# Antibody mutations against a NifU C-terminal domain protein

The target is the NIF system FeS cluster assembly NifU C-terminal domain-containing protein from the Patescibacteria group.

Target sequence: MIEQIEKILNEVRPGIQADGGDVRLKSVKDGVVTLKINGACAGCPMARLTLDDGVGKMIKDKIEEVYSVICE

Starting antibody Fv, numbered sequentially along each chain: VH: EVQLQQSGPELEKPGASVKISCMASGYTSPYSAVNWVKQSNGKSLEWIGNIFPYSEATRYNQKFKDKATLTVDKSSSTAYMQLKSLTSEDSAVYYCARNGPFSLFSHAFHYWGQGTSVTVSS VL: DIVMTQSPATLSVTPGDRVSLSCRASQSIGNSLHWYQQKSHESPRLLIKYSSPVGIPSRFSGSGSGSDFTLSINSVEPEDVGVYYCQNAYSPPLTFGSGTKLEIK

Folding the sequences together gives this model.
Amino acid sequence: MIEQIEKILNEVRPGIQADGGDVRLKSVKDGVVTLKINGACAGCPMARLTLDDGVGKMIKDKIEEVYSVICE
Amino acid sequence: EVQLQQSGPELEKPGASVKISCMASGYTSPYSAVNWVKQSNGKSLEWIGNIFPYSEATRYNQKFKDKATLTVDKSSSTAYMQLKSLTSEDSAVYYCARNGPFSLFSHAFHYWGQGTSVTVSS
Amino acid sequence: DIVMTQSPATLSVTPGDRVSLSCRASQSIGNSLHWYQQKSHESPRLLIKYSSPVGIPSRFSGSGSGSDFTLSINSVEPEDVGVYYCQNAYSPPLTFGSGTKLEIK
């Protein structure tokens, strides 16, 4: 499970890191994946929706046991 | 360098539908959205919605959810917007737009298509 | 929806003037605001992402947070003619101001 999540994160990480952003897997517990995302917009509602519709949906689609992806 | 190329101008009758394309060349992140923006009277800008090419997830401005349909063809790196039941109020320039390569979350549109003019005759 | 109110609607200036364009949000949006320039017959161009310039002349700067934002041009040049838009990027729907037209006398 963690290896599958990290593979997905590695696909997005270059696009985040170029100007000092990053994404990390913080935890996986009870079907909830917690990500830590650094960058200018990390805490705004639009960032949450972008996470949900983008990388979050892909994680949930590829990993059956994951039902929620949240950003800290 | 990323370029967004849109399909050409459209002249349509009321009640018709139109499908506008937006093709990306160069590298674009599959996890950043393609956004669609309406510009009326050469001034007013309105966000229609966006689509994430990889997940195909869509999000619409409620104002446009019964007017616009966003799709993508992953194999050709092309996004589409279909406008249905056209009226004269749909006459506008429509843009596709995307984030720059270094931001997933900003929704600061660094890349813009050239715009597609839609004219609905009366 | 978050309403973005720009003022003035039109700003007529002489080259070399220092100018400020105002953008007010109907609620706090933190620093999630971007600025665009649109010249006649062109697509919009991103100028300021958050408060930071995006590869643009140093005479442009952005300031503000919360609900009151300012785009400043410290010495206007003739090529700056165009319409300037602010954009809410805090929450959907993404919304734009009605624009400030900058013109040279």

All structures and binding changes here are computed predictions, not experimental observations.

## Heavy CDR-H2, CDR-H3 and light CDR-L3

Round 1 pairs heavy N50H with heavy S106G, and our calculations indicate that the pair is neutral toward complex formation. Heavy H50, like the asparagine, only grazes target M46. Heavy position 106, previously without a lasting contact, gains a backbone hydrogen bond to target D19. The starting design remains the current lead.

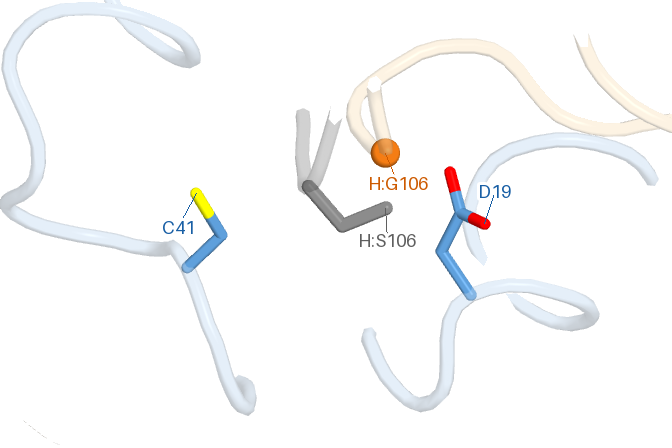
Heavy S106G near target D19 and C41, with the old side chain in gray, the new residue in orange and target residues in blue. In every panel, a dashed line is a polar contact in that particular model; the text follows the consensus of the predictions, so the two can differ.

In round 2 simulations, the heavy F52I and S106Y variant is predicted to bind about as favorably as the current lead. Heavy I52 covers target T50, D53 and G54, as the phenylalanine does. Heavy Y106 reaches target D19, but heavy Y31 loses packing on target E11 and V55. Neither mutation is kept.

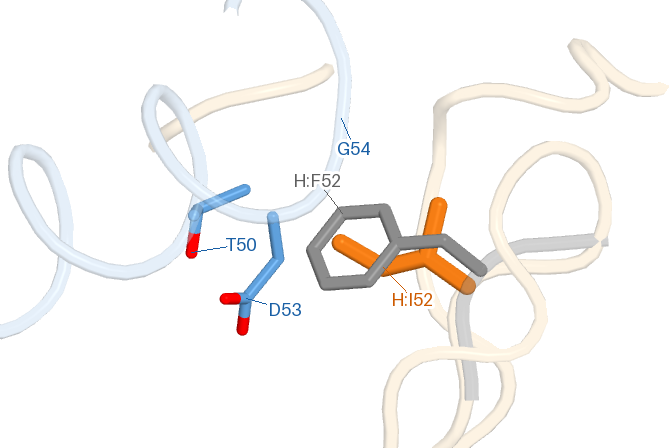
Heavy F52I beside target T50, D53 and G54.

When light Y90F is applied in round 3, predicted binding is essentially unchanged. The ring still rests on target C44 and P45, and the backbone still hydrogen-bonds to that of target M46. None of this needs the hydroxyl, which probably explains the tie. The tyrosine stays.

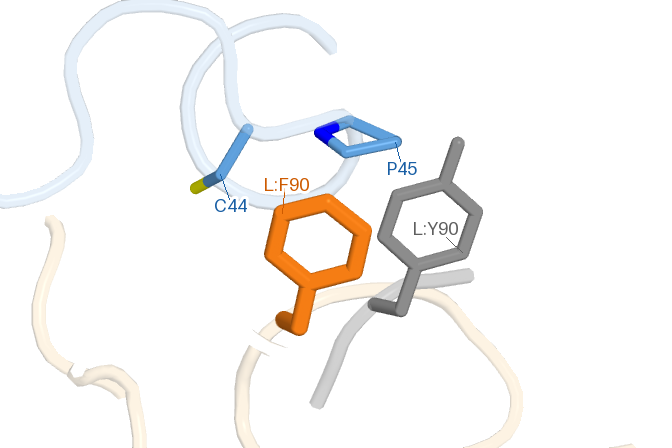
Light Y90F beside target C44 and P45.

Round 4 tries light P92V, whose modelled hold on the target is neither firmer nor looser than the current lead's. Proline and valine are both compact and nonpolar, and both sit against target M46 and L49. The proline is retained.

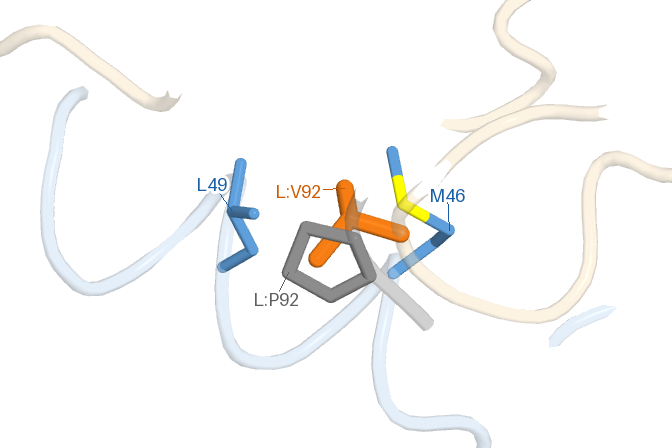
Light P92V beside target M46 and L49.

In round 5, predicted binding with heavy F52G holds. Removing the ring gives up its packing on target T50, D53 and G54, but heavy Y31 now reaches target G54 and heavy Y54 engages target D61. These neighbors may compensate, a reminder that a residue can touch the target without being essential. The current lead stands.

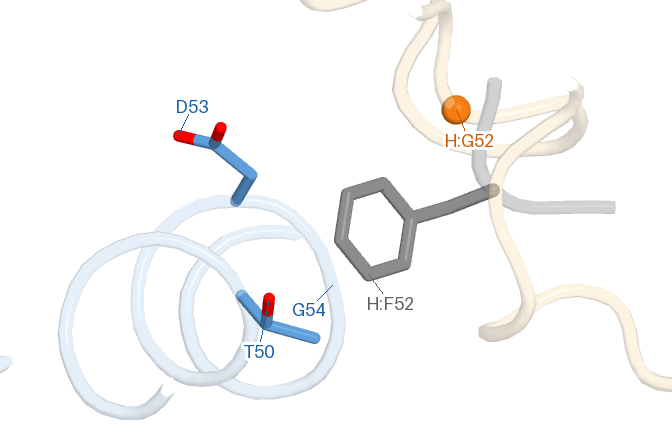
Heavy F52G near target T50, D53 and G54.

The short prediction for heavy R59M in round 6: likely better binding. Methionine gives up arginine's salt bridge with target D53 but still leans on target L49. Heavy F52 also reaches that leucine as light P92 leaves it, and heavy P30 and Y31 add contacts with target M58 and I8, respectively. An exposed salt bridge can be worth little once the cost of shedding water is paid, so a nonpolar side chain may suit this spot better. This variant becomes the current lead.

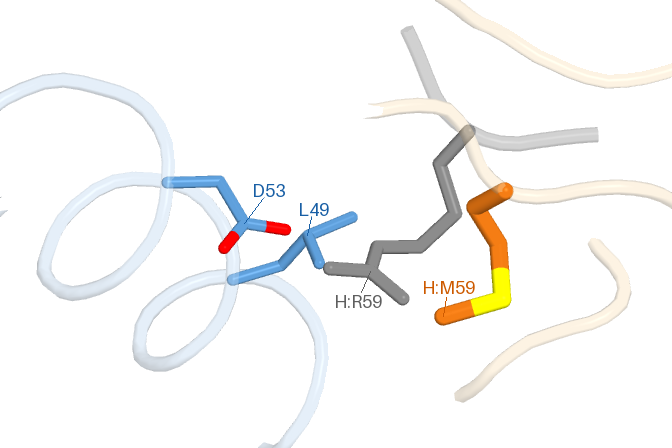
Heavy R59M near target L49 and D53.

## Around target V12 and D19

For round 7, our calculations indicate that heavy L104G disfavors complex formation. In the current lead, this CDR-H3 leucine nestles against target V12, G15 and I16. Glycine keeps a backbone hydrogen bond to target T50 but loses that packing, and the backbone bonds from heavy 104 and 105 to target D19 disappear. The leucine probably both fills a hydrophobic patch and steadies the loop, and it stays.

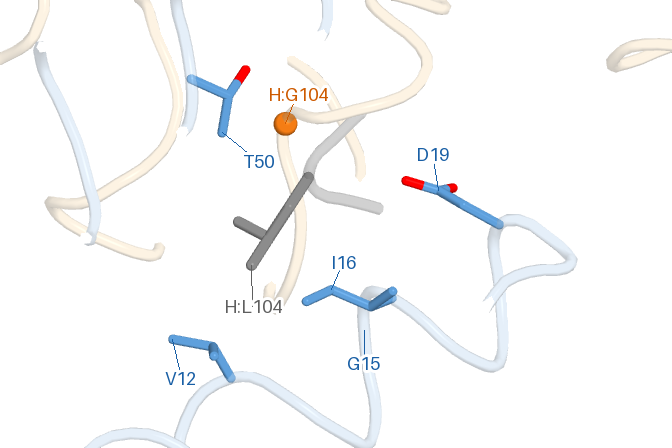
Heavy L104G near target V12, G15, I16, D19 and T50.

Round 8 combines heavy Y31F and S103D, and this variant is predicted to bind less favorably than the current lead. Heavy F31 loses the hydrogen bond to target E11 but keeps the ring's packing and adds target G54. Heavy D103 replaces a hydrogen bond to target D19 with a nearby negative charge, and the backbone bonds from heavy L104 and F105 to that aspartate vanish. Repulsion is the likelier cause, though the pair cannot establish it. Both mutations are dropped.

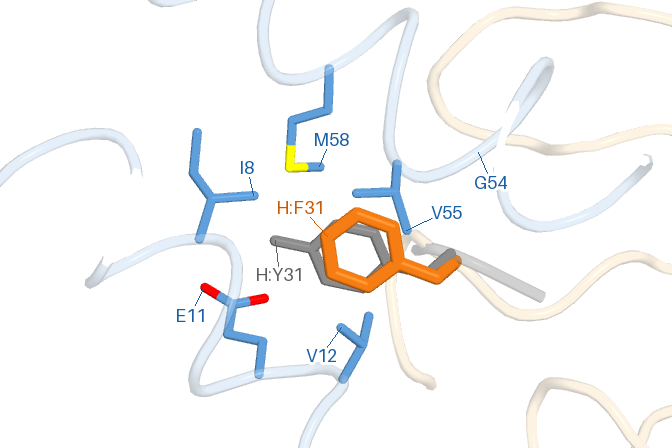
Heavy Y31F among target I8, E11, V12, G54, V55 and M58.

## Along the target helix from D53 to M58

When heavy A57P is applied in round 9, the strength of the interaction is expected to stay about the same. Proline keeps alanine's contact with target D53 and extends to target K57, while small gains and losses elsewhere may cancel. The mutation is not adopted.

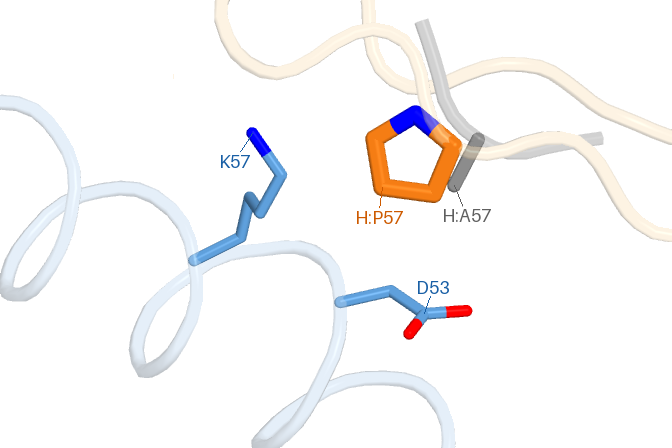
Heavy A57P beside target D53 and K57.

Round 10 tests heavy S55T, and its predicted hold on the target is firmer than the current lead's. Threonine preserves serine's hydrogen bond to the backbone of target D53 and its packing on target K57. It adds a backbone hydrogen bond to that lysine and contact with target M58. The extra methyl group plausibly improves the fit without sacrificing the hydroxyl. This variant takes over as the current lead.

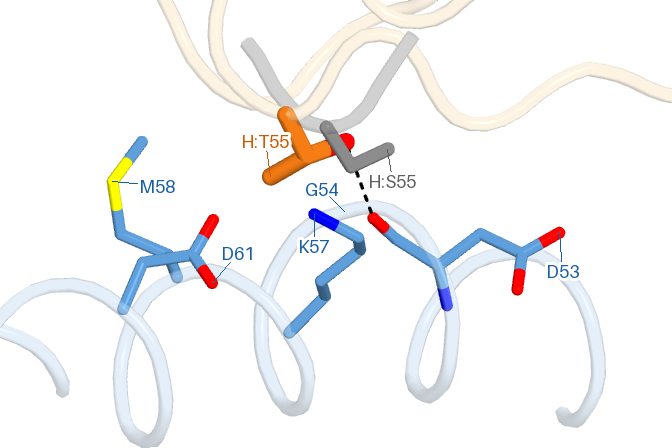
Heavy S55T near target D53, G54, K57, M58 and D61.

In round 11, predicted binding with heavy Y31F and A57V improves. Heavy F31 again loses the hydrogen bond to target E11, while covering target I8, E11, V12, G54, V55 and M58. Heavy V57 spans target D53 and K57, where alanine reaches only the aspartate. Proline makes the same contacts without benefit, so that reach alone is no explanation. Neither mutation can claim the gain, but it strengthens the suspicion against heavy S103D in round 8. Both are carried forward.

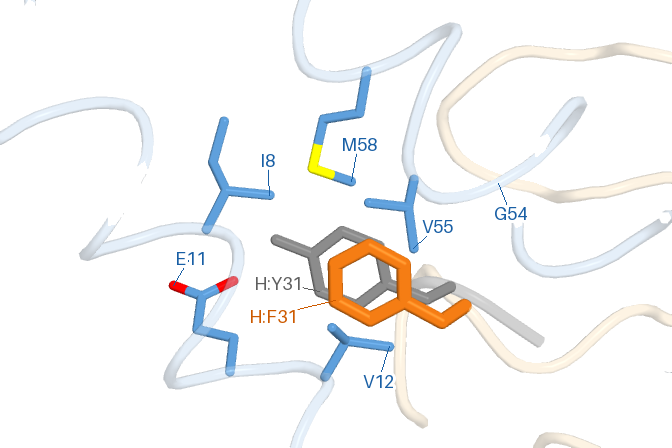
Heavy Y31F among target I8, E11, V12, G54, V55 and M58.

The short prediction for heavy F31W with heavy F105Y in round 12: likely worse binding. Tryptophan keeps target V12, V55 and M58 but loses I8, E11 and G54, suggesting that the larger ring sits poorly. Heavy Y105 exchanges contact with target G21 for C41, A42 and T50. This round cannot separate the two effects, and the current lead is unchanged.

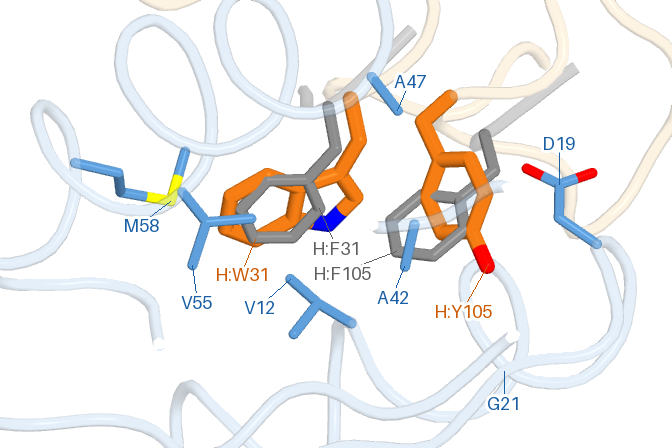
Heavy F105Y and F31W with target V12, D19, G21, A42, A47, V55 and M58.

In round 13, our calculations indicate that heavy V57H strongly disfavors complex formation. Histidine gains a hydrogen bond to target D53 but loses target K57, and heavy T55 comes away from target G54 and M58. Since alanine, proline and valine are all accommodated, the bulkier polar ring may be pushing CDR-H2 off the helix. The valine stays.

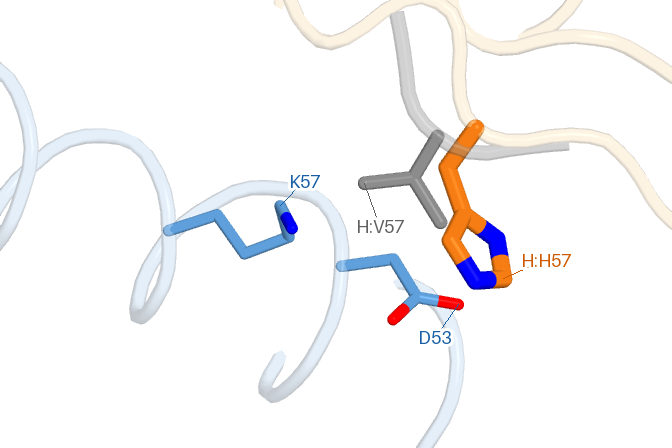
Heavy V57H beside target D53 and K57.

In round 14 simulations, the heavy F31I variant is predicted to bind less favorably than the current lead. Isoleucine keeps target V12, G54 and V55 and picks up T50, but no longer reaches I8, E11 or M58. Being hydrophobic is apparently not enough, and a flat six-membered ring seems better shaped to bridge these helices. The phenylalanine is retained.

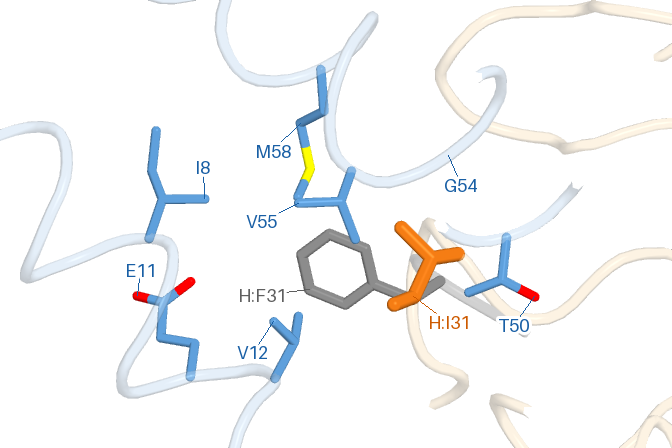
Heavy F31I near target I8, E11, V12, T50, G54, V55 and M58.

## Heavy CDR-H3 and neighboring loops

When heavy F102S and light Y50H are applied in round 15, the interaction is predicted to strengthen. Heavy F102 packs against target A18, whereas serine merely brushes G15, A18 and D19. Light Y50 lies against target D19, whereas histidine makes no lasting contact. These losses do not explain the gain, and neither mutation is tested alone. The pair enters the current lead.

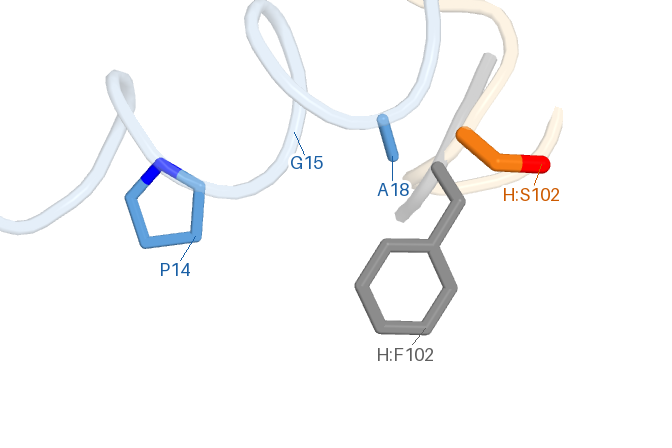
Heavy F102S near target P14, G15 and A18.

Round 16 tries heavy F105Y alone, and the modelled hold is neither firmer nor looser than the current lead's. Tyrosine keeps most of the pocket contacts, trades target I37 for C41 and A42, and hydrogen-bonds to the backbone of target N38. That bond may only repay the cost of burying a hydroxyl. The tie points toward heavy F31W as the problem in round 12, although the background differs. The phenylalanine stays.

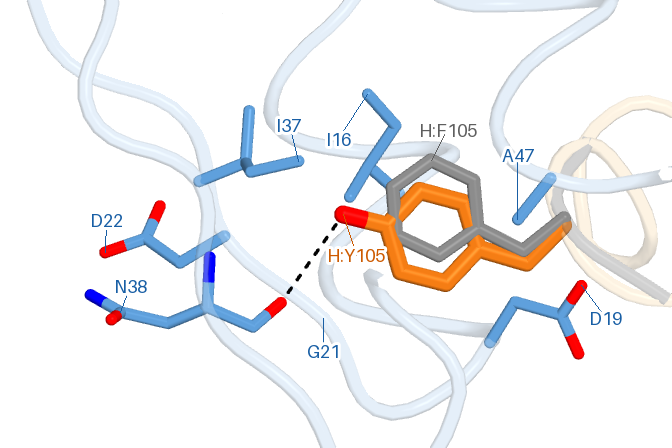
Heavy F105Y among target I16, D19, G21, D22, I37, N38 and A47.

In round 17, predicted binding with heavy F31G and S102F worsens. Glycine gives up the ring's packing on target E11, V12, V55 and M58, leaving only glancing contact with V12 and T50. Heavy F102 returns to target A18. Losing the ring fits the isoleucine result, but the reversal at heavy 102 may also contribute. Neither mutation is kept.

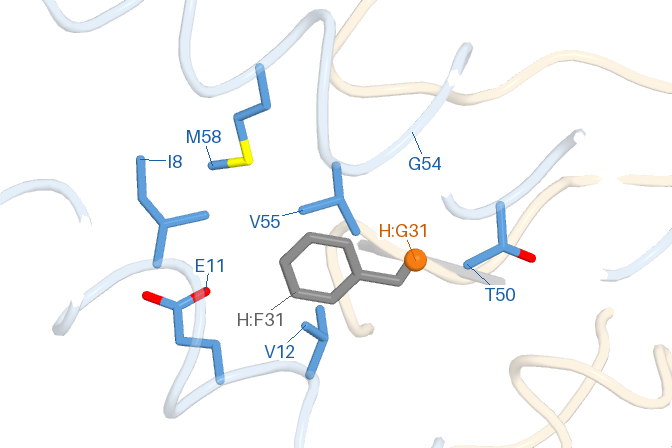
Heavy F31G near target I8, E11, V12, T50, G54, V55 and M58.

## The interface as a whole

The best design overall comes from round 15 and carries heavy Y31F, S55T, A57V, R59M and F102S, plus light Y50H. It is predicted to bind far better than the starting design, and its interface is modelled with confidence.

Final sequence: VH: EVQLQQSGPELEKPGASVKISCMASGYTSPFSAVNWVKQSNGKSLEWIGNIFPYTEVTMYNQKFKDKATLTVDKSSSTAYMQLKSLTSEDSAVYYCARNGPSSLFSHAFHYWGQGTSVTVSS VL: DIVMTQSPATLSVTPGDRVSLSCRASQSIGNSLHWYQQKSHESPRLLIKHSSPVGIPSRFSGSGSGSDFTLSINSVEPEDVGVYYCQNAYSPPLTFGSGTKLEIK

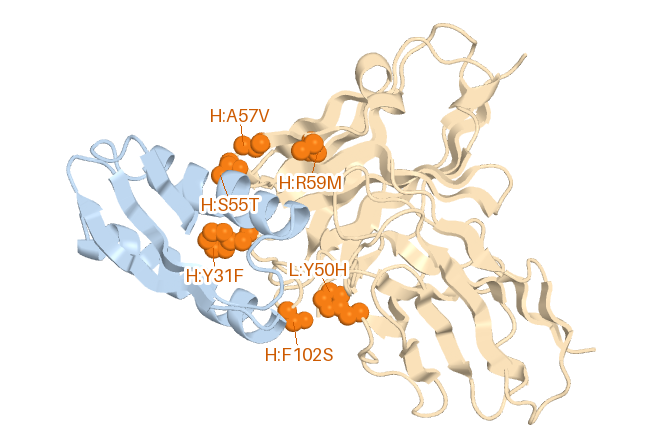
The final complex, with the target in pale blue, the antibody in pale orange and side chains that differ from the start as orange spheres.

The predictions favor phenylalanine at heavy 31, spanning target V12, V55 and M58, over isoleucine and probably over tryptophan or glycine. Along the target's D53 to M58 stretch, they favor threonine at heavy 55 and a compact residue such as valine at heavy 57, where histidine is strongly penalized. Methionine is preferred to arginine at heavy 59, although it has no lasting target contact in the final model. Heavy 52 is tolerant.

In CDR-H3, the predictions favor leucine over glycine at heavy 104, and accept phenylalanine or tyrosine at heavy 105, against target I16, A47 and L51. Target D19 takes hydrogen bonds from heavy 104 to 106 and a salt bridge from light K49, so a nearby acidic residue, as at heavy 103, is probably best avoided. Serine at heavy 102 and histidine at light 50 are supported only as a pair.

Heavy H107 hydrogen-bonds to target M46 and T50, though no substitute is tested. Light CDR-L3 covers target C44 to M46, where the predictions accept either tyrosine or phenylalanine at light 90, and either proline or valine at light 92.